# A nanobody against a BlaI/MecI/CopY family regulator

Target, a transcriptional regulator from Alphaproteobacteria (possibly a single domain): MTPLPNPPELILLKALWAHGDMPVRRLHDVCASDLGWSFSSTRKTIDRMADKGFVSVHKGSGPAKVSARVSKTTTLARMARAFFGQVLEVDGPLPATAFSGSRLLSDEELDELEGLLDLRDH

Starting nanobody, numbered sequentially along the chain: QVQLQESGGGLVQAGGSLRLSCAASGRIDSSTPMGWFRQAPGKEREFVATVFSILDITVYADFVKGRFTLSRDNAKNMVYLQMNSLKPEDTAVYYCGAFVFDSSSSSNVYYPYWGQGTQVTVSS

The predicted pose of the binder on its target:
């Protein structure tokens, strides 16, 4: 089972989902104010994220590039299920209207998320 | 490690409004889900509203039906619940909660911290 992203890892994934693949330096620069740490810390975190299957790092002759390996909607669904399943002790499907205010999701992504949230655990 | 202090409860007539506040301190940031739960006498604690700021998600219980609005001031580590059109059945102790992701656990668990609660009483 793929672990859930922790807060810094989610910050980096959100940048990749919003802007597409990018060099490690640019990813750090986009996220720097939110992360509050050095480039070397960002590189180490990206390497650990690659080990967890969250990203791919493509090392060619040029600057290393980072790609997200997990989808935005699947990751958000997994995080929502983990939170509501554990904290609220809810076993049934989550109401789709609960997510209508999100600024992270287009209407199409919201429809996909609603479908994913109708699935039971297992 | 996380301390939560609720305020803003009180006695109000049906149809009235109250604004609950929750001040958070300790190891908490904008990535930490926070929210409101309530417990009426003789009932189990029930979910009211939560905000997942890093996911940009706010979730309300169905009974809220647009009467309550949750907001968060990340700079002050404050969470607010604006409660309008209050009904006698809204009478309860309201608890602020914060849910810290346990990054050291392979089971992906959130550890809950609770405030002491604030009483809301709605008279008919």
């Amino acid at each position: 089972m793929t672990p859930l992203p922790n807060p810094p890892e989610l910050i980096l994934l959100k940048a990749l989902w919003a802007h597409g693949d990018m060099p490690v330096r640019r990813l750090h620069d986009v996220c720097a104010s939110d992360l509050g740490w050095s480039f070397s810390s960002t590189r180490k975190t990206i390497d650990r994220m690659a080990d967890k299957g969250f990203v791919s790092v493509h090392k060619g002759s040029g600057p290393a590039k980072v790609s997200a390996r997990v989808s935005k909607t699947t990751t958000l669904a997994r995080m929502a299920r983990a939170f509501f399943g554990q904290v609220l002790e809810v076993d049934g499907p989550l109401p789709a209207t609960a997510f209508s205010g999100s600024r992270l999701l287009s209407d199409e992504e919201l429809d996909e998320l609603e479908g994913l949230l109708d699935l039971r655990d297992h | 490690q996380v301390q939560l202090q609720e305020s803003g409860g009180g006695l109000v007539q049906a149809g009235g409004s109250l604004r609950l506040s929750c001040a958070a301190s300790g190891r908490i940031d904008s990535s930490t889900p926070m929210g409101w739960f309530r417990q009426a006498p003789g009932k189990e604690r029930e979910f009211v509203a939560t905000v997942f700021s890093i996911l940009d998600i706010t979730v309300y219980a169905d009974f809220v039906k647009g009467r309550f609005t949750l907001s968060r001031d990340n700079a002050k580590n404050m969470v607010y619940l604006q409660m309008n059109s209050l009904k006698p059945e809204d009478t309860a102790v309201y608890y602020c909660g914060a849910f810290v992701f346990d990054s050291s656990s392979s089971s992906n668990v959130y550890y809950p911290y609770w405030g002491q609660g604030t009483q809301v009483t709605v008279s008919s």

The site on the target combines the N-terminal segment, including Leu4, Asn6, Pro7, Leu10 and Lys14, with a largely hydrophobic helical surface from Leu76 to Leu88 and a stretch from Ala98 to Leu104. All structures here are modelled, and every effect on binding comes from computation, not experiment.

## The loops around the target's N-terminal region

Problem: The binder's Ile54, in CDR2, lies against target Pro7 and Leu10, and its backbone hydrogen-bonds to Lys14. What does Ile54Leu do?

Solution: The mutant comes out ahead in the prediction and becomes the best design so far. Leu54 meets target Leu10 and Met79, while binder Tyr110 gains Val87. Branching farther from the backbone probably suits this hydrophobic surface.

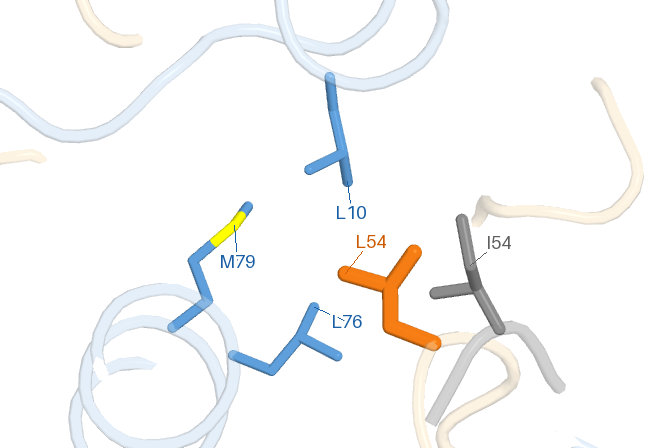
Ile54Leu near target Leu10, Leu76 and Met79, with the old binder overlaid on the new pose (old side chain gray, new orange, target blue). Dashes in these pictures mark polar contacts in a single prediction; the text counts only contacts that most of the models share.

Problem: Binder Ser31, in CDR1, now has no consistent partner, and Ser103, in CDR3, only grazes target Leu4, Asn6, Glu9 and Lys52. How does Ser31Thr + Ser103Asp compare?

Solution: It ranks better, and both mutations are carried forward. Thr31 reaches target Pro7, and Asp103 hydrogen-bonds to Asn6. Either the added methyl group or the new polar contact could be responsible.

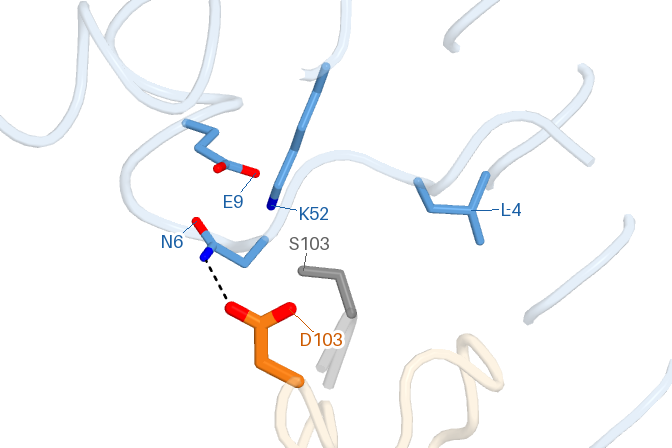
Ser103Asp with target Leu4, Asn6, Glu9 and Lys52.

## CDR2 and CDR3 across the site

Problem: Binder Asp56 touches target Ser102 and Leu104, hydrogen-bonding to Ser102 and the Arg103 backbone. Binder Tyr110 rests on Phe83, its backbone bonded to Gln86. What follows from Asp56Val + Tyr110Phe?

Solution: The ranking hardly moves, so neither is kept. Val56 touches only target Ser102, while Phe110 preserves the tyrosine's contacts and adds Ala82. Unless the effects cancel, both the carboxylate and the hydroxyl seem dispensable.

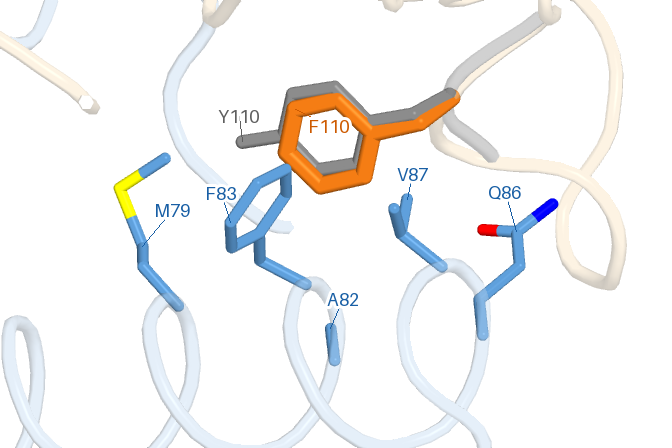
Tyr110Phe with target Ala82, Phe83, Gln86 and Val87.

Problem: Binder Asn108 lies on target Pro3 and Leu4, with hydrogen bonds to the Leu4 backbone and Gln86. Does Asn108Thr change the ranking?

Solution: The prediction is about level, and Asn108 stays. Thr108 merely brushes target Gln86, while binder Phe101 picks up Pro5. The lost contacts may contribute little, or may be offset.

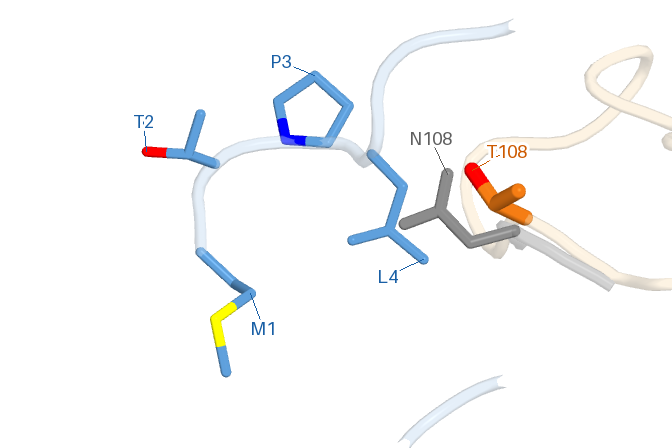
Asn108Thr with target Met1, Thr2, Pro3 and Leu4.

Problem: Binder Thr50 skims target Phe83 and Phe84. In the best design so far, Leu54 sits against Pro7, Leu10 and Ile11, its backbone bonded to Lys14. How does Thr50Lys + Leu54Tyr fare?

Solution: It ranks far worse and is dropped. The model cannot place this binder reliably, so contacts offer no explanation. A charge beside the phenylalanines or a bulky ring at 54 could each be disruptive.

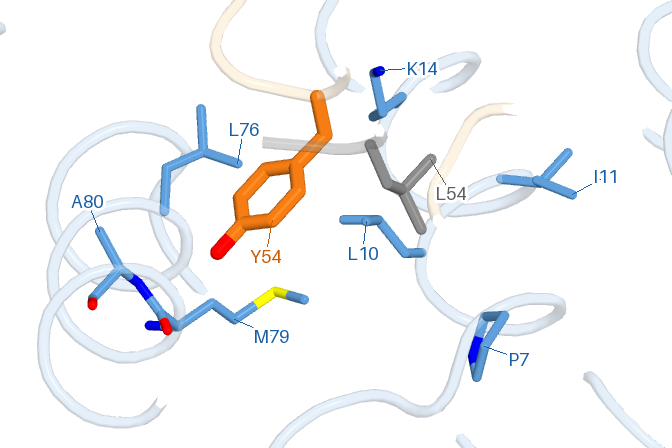
Leu54Tyr with target Pro7, Leu10, Ile11 and Lys14.

Problem: Binder Leu55 touches target Met79, and Asn108 contacts Pro3, Leu4 and Gln86. What about Leu55Phe + Asn108Thr?

Solution: This mutant comes out behind in the prediction and is set aside. Phe55 reaches target Leu10, Trp17, Leu76 and Met79, with a backbone bond to Ser102, while Thr108 again only brushes Gln86. The binder shifts, and its Leu54 leaves Pro7. Since Asn108Thr alone is neutral, suspicion falls on the larger ring.

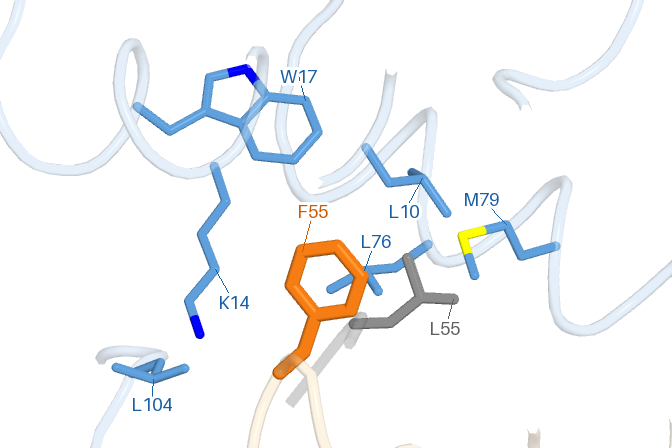
Leu55Phe near target Leu10, Trp17, Leu76 and Met79, with the old binder overlaid on the new pose.

Problem: With binder Leu55 on target Met79 and Tyr110 on Phe83 and Gln86, what is the effect of Leu55Arg + Tyr110Phe?

Solution: The pair ranks far worse and is discarded. Phe110 holds its place, adding target Ala82 and Val87, but Arg55 only grazes Lys14. The binder moves, losing Leu54's bond to Lys14. Phe110 appears in an earlier neutral mutant, so the likelier cause is a positive charge replacing a hydrophobic contact near a lysine.

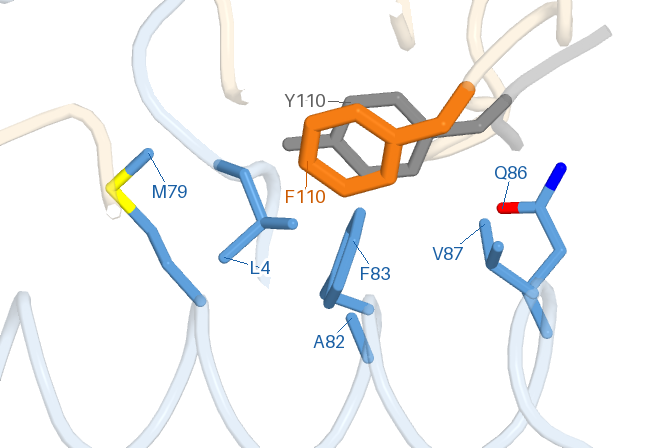
Tyr110Phe with target Met79, Ala82, Phe83, Gln86 and Val87.

Problem: Binder Tyr110 offers its ring to target Phe83 and its backbone to Gln86. Where does Tyr110Pro rank?

Solution: It falls far behind in the prediction, and tyrosine stays. Pro110 touches target Val87 but loses both original partners. Proline has no aromatic ring or backbone NH and restricts the loop's shape, any of which may matter.

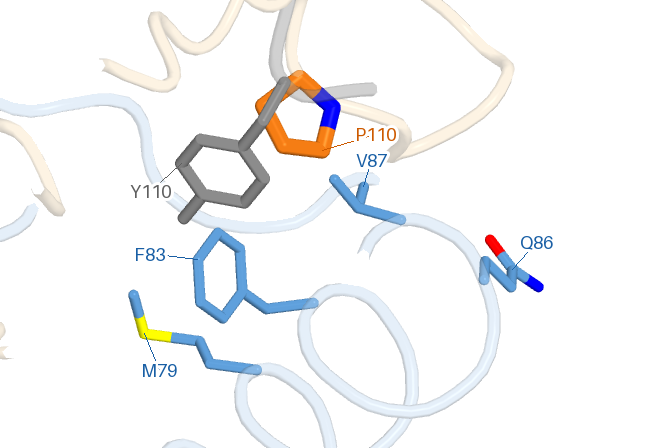
Tyr110Pro with target Met79, Phe83, Gln86 and Val87.

Problem: Binder Leu54 contacts target Pro7, Leu10, Ile11 and Lys14, while Phe101 covers Leu4, Asn6 and Pro7. What does Leu54Lys + Phe101Ile bring?

Solution: It ranks far worse and is not kept. Lys54 touches only target Lys14, and Ile101 retains Leu4 and Asn6 but misses Pro7. Lost hydrophobic packing and neighbouring positive charges are plausible causes, though the mutations cannot be judged separately.

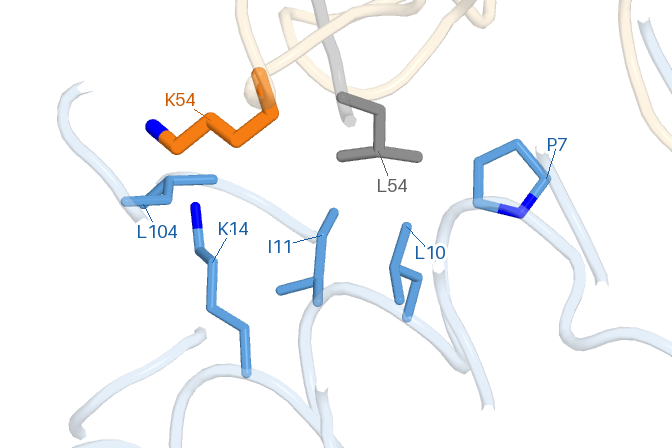
Leu54Lys with target Pro7, Leu10, Ile11 and Lys14.

Problem: Binder Leu55 rests on target Met79. What does Leu55Phe do by itself?

Solution: The mutant ranks worse, so leucine remains. Phe55 meets target Trp17, Leu76 and Met79 and bonds to Ser102 through its backbone. Again the binder shifts, with Leu54 losing Pro7 and Ile57 losing Phe84 and Ala98. The ring apparently gains its contacts at its neighbours' expense.

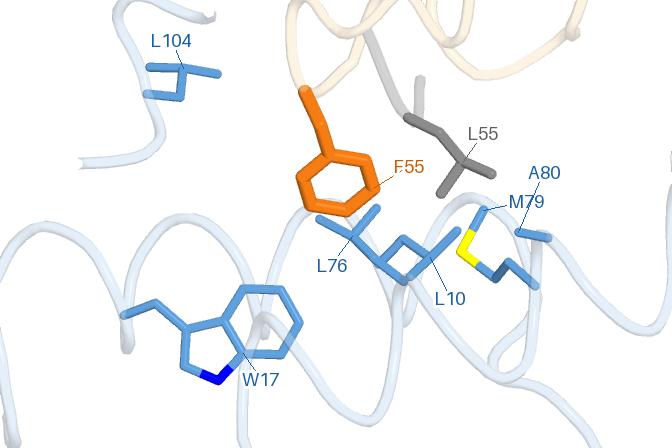
Leu55Phe with target Leu10, Trp17, Leu76 and Met79.

Problem: Binder Asp56 lies along target Ser102 to Leu104, and Ile57 nestles against target Phe84, Ala98 and Phe99. How does Asp56Tyr + Ile57His perform?

Solution: It comes out far behind in the prediction and is dropped. Tyr56 makes only glancing contact with target Lys14 and Leu104. His57 keeps target Ala98 and Phe99 and bonds to the Ser100 backbone, but loses Phe84, while binder Leu55 leaves Met79. Bulk at 56 or polarity at 57 may unsettle the loop.

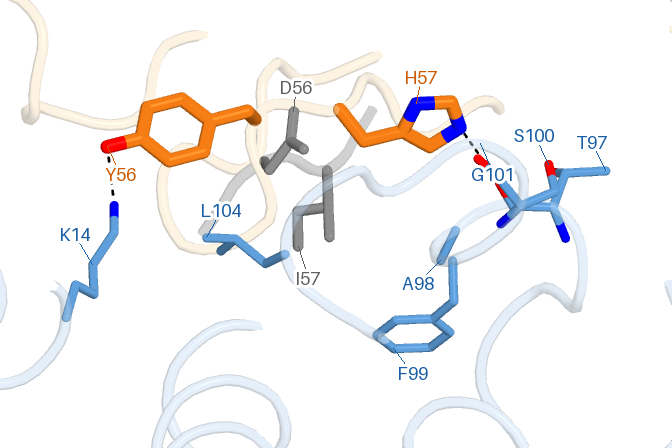
Asp56Tyr + Ile57His with target Lys14, Ala98, Phe99, Ser100 and Leu104.

Problem: Binder Thr50 is at the fringe of target Phe83 and Phe84, and Leu55 touches Met79. What happens with Thr50Ser + Leu55His?

Solution: The mutant ranks far worse and is set aside. Ser50 grazes target Phe83, His55 finds no lasting partner, and the binder moves, pulling Leu54 off Pro7. A polar ring seems poorly suited to leucine's hydrophobic spot, although Ser50 may contribute.

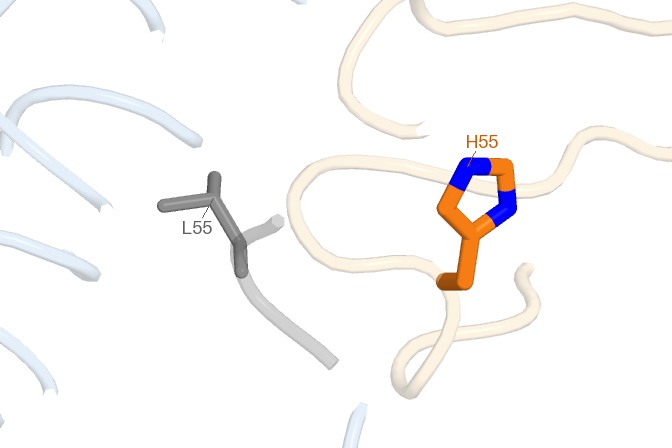
Leu55His, with the old binder overlaid on the new pose and no target residue near enough to draw.

Problem: Binder Leu55 meets target Met79, while Tyr110 meets Phe83 and Gln86. How does Leu55His + Tyr110Ile rank?

Solution: It is far behind in the prediction, and neither mutation is kept. No dependable binding arrangement emerges, so there are no contacts to interpret. Removing hydrophobic packing from both loops together may be too much.

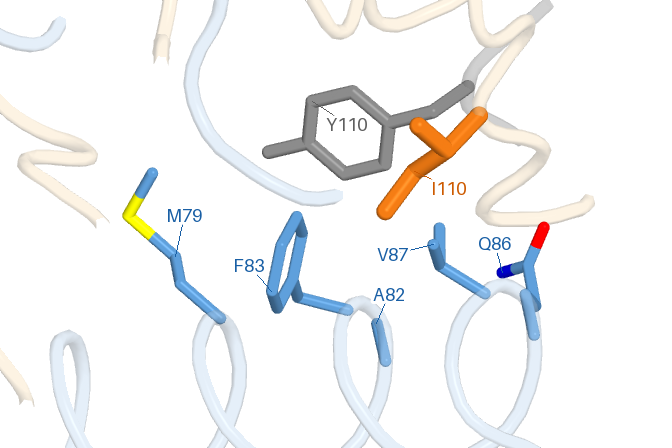
Tyr110Ile with target Met79, Ala82, Phe83, Gln86 and Val87.

## Around target Phe83 and the flanking positions

Problem: The binder's Phe52 and Phe99 both press on target Phe83, and the latter also touches Val87. What results from Phe52Val + Phe99Val?

Solution: It ranks far worse and is discarded. Val52 still touches target Phe83, but Val99 now meets Val87 and Leu88, and the binder slides, bringing its framework Phe37 and Phe47 onto Val90. The valines probably cannot fill the space the rings leave.

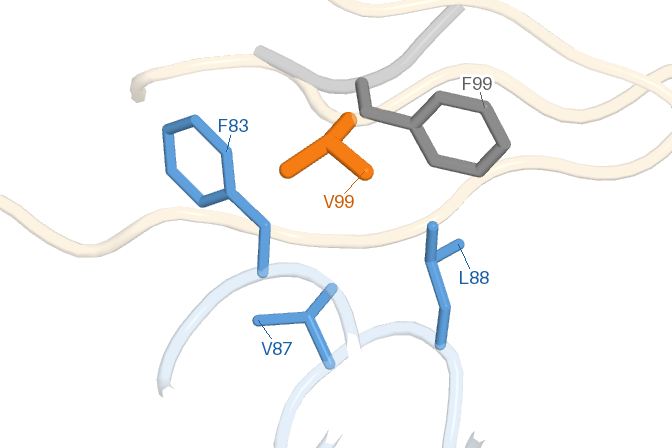
Binder Phe99Val with target Phe83, Val87 and Leu88.

Problem: Binder Phe52 touches target Phe83, and Asp56 hydrogen-bonds to Ser102 and the Arg103 backbone. What does Phe52His + Asp56Ser do?

Solution: The mutant comes out ahead in the prediction and becomes the best design so far. His52 stays on target Phe83, while Ser56 has only faint contacts. Binder Thr50 and Val59 gain Leu88, and Ile57 trades Ala98 for Ala80, though binder Phe99 loses Phe83. Smaller side chains may let CDR2 settle more closely, but neither mutation can be credited alone.

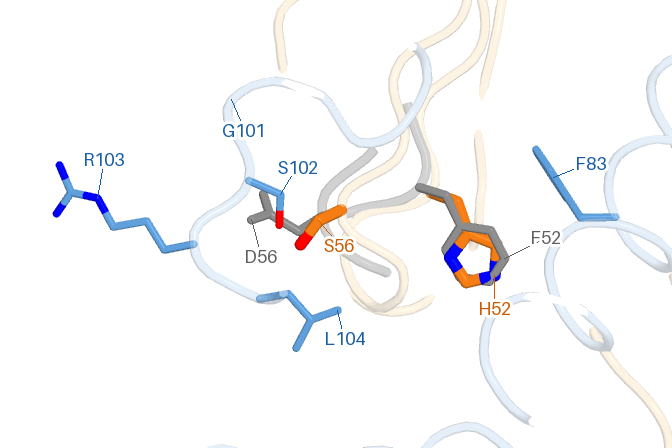
Phe52His + Asp56Ser with target Phe83, Ser102, Arg103 and Leu104.

Problem: In this design, binder Leu55 still contacts target Met79. What is the effect of Leu55Ser?

Solution: It ranks far worse, and leucine stays. Ser55 makes just a backbone hydrogen bond to target Ser102. The binder shifts, and its Leu54 loses Pro7 and the bond to Lys14. Serine is probably too small and polar to hold the loop in place.

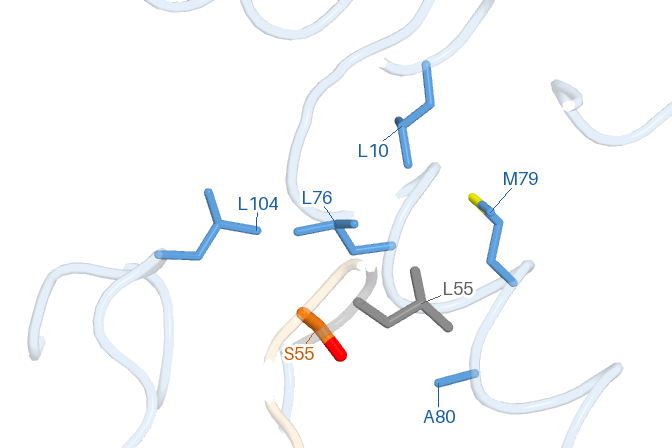
Leu55Ser with target Leu10, Leu76, Met79 and Ala80.

Problem: Binder Ser53 scarcely reaches target Lys14, and Tyr111 has no regular partner. How does Ser53Glu + Tyr111Thr compare?

Solution: The two designs rank about equally, so the mutations are not adopted. Glu53 forms no salt bridge with target Lys14, and Thr111 has no steady contact either. Both positions seem peripheral.

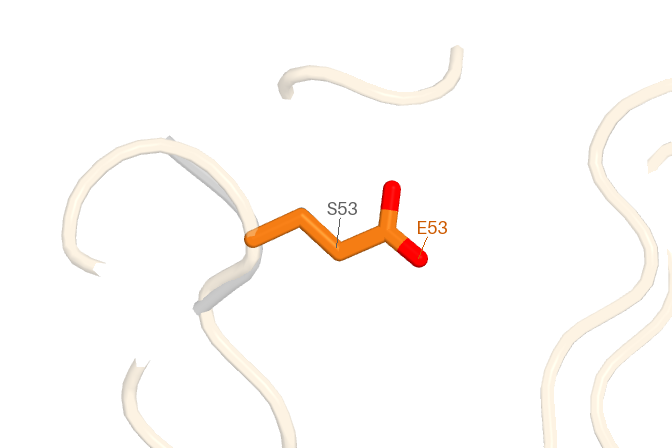
Ser53Glu, with no target residue close enough to show.

Problem: The binder's Phe99 now rests on target Val87. Where does Phe99Leu stand?

Solution: It comes out far behind in the prediction and is not kept. Leu99 touches target Met79, Ala82 and Phe83 as the binder repositions, taking Thr50 off Leu88, His52 off Phe83 and Leu54 off Pro7. The ring's size and flat shape probably support the whole arrangement.

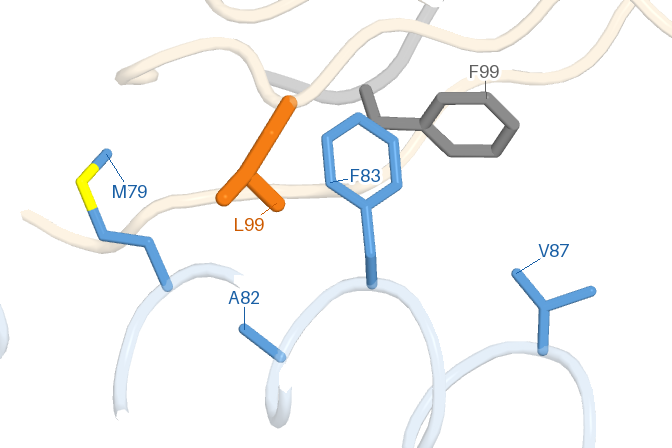
Binder Phe99Leu with target Met79, Ala82, Phe83 and Val87.

## What the target wants from a binder

The best design overall carries Ser31Thr + Phe52His + Ile54Leu + Asp56Ser + Ser103Asp. It ranks far better than the starting nanobody, and its predicted interface is moderately confident.

Final sequence: QVQLQESGGGLVQAGGSLRLSCAASGRIDSTTPMGWFRQAPGKEREFVATVHSLLSITVYADFVKGRFTLSRDNAKNMVYLQMNSLKPEDTAVYYCGAFVFDDSSSSNVYYPYWGQGTQVTVSS

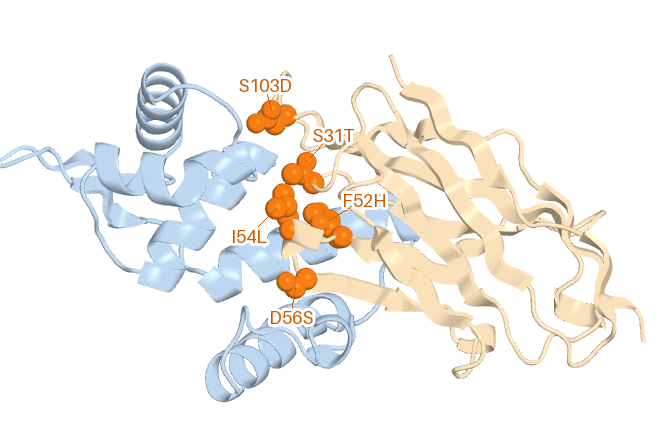
The final complex, with the target pale blue, the binder pale orange and side chains that differ from the start as orange spheres.

The predictions favor hydrophobic side chains of the right size and shape. In CDR2, that means leucine at 54 against target Pro7, Leu10 and Ile11, and leucine at 55 against Met79. Binder Ile57 and Val59 extend this packing over Phe84 and nearby residues. In CDR3, the predictions favor phenylalanine at 99 beside target Val87, and an aromatic ring at 110 on Phe83 with its backbone bonded to Gln86.

Polar residues appear to suit the margins. Binder Asp103 hydrogen-bonds to target Asn6 and forms a salt bridge with Lys52, despite the nearby Glu9. Its benefit is seen only together with Thr31, just as that of His52 is seen only with Ser56. Binder positions 53, 108 and 111 tolerate the mutations tried.

The clearest things to avoid, according to the predictions, are a bulkier or small polar residue at binder position 55, leucine at 99 and proline at 110. Paired mutations also argue against positive charge at 54 or 55. A new contact is of little use if making it moves the rest of the binder off its hydrophobic partners.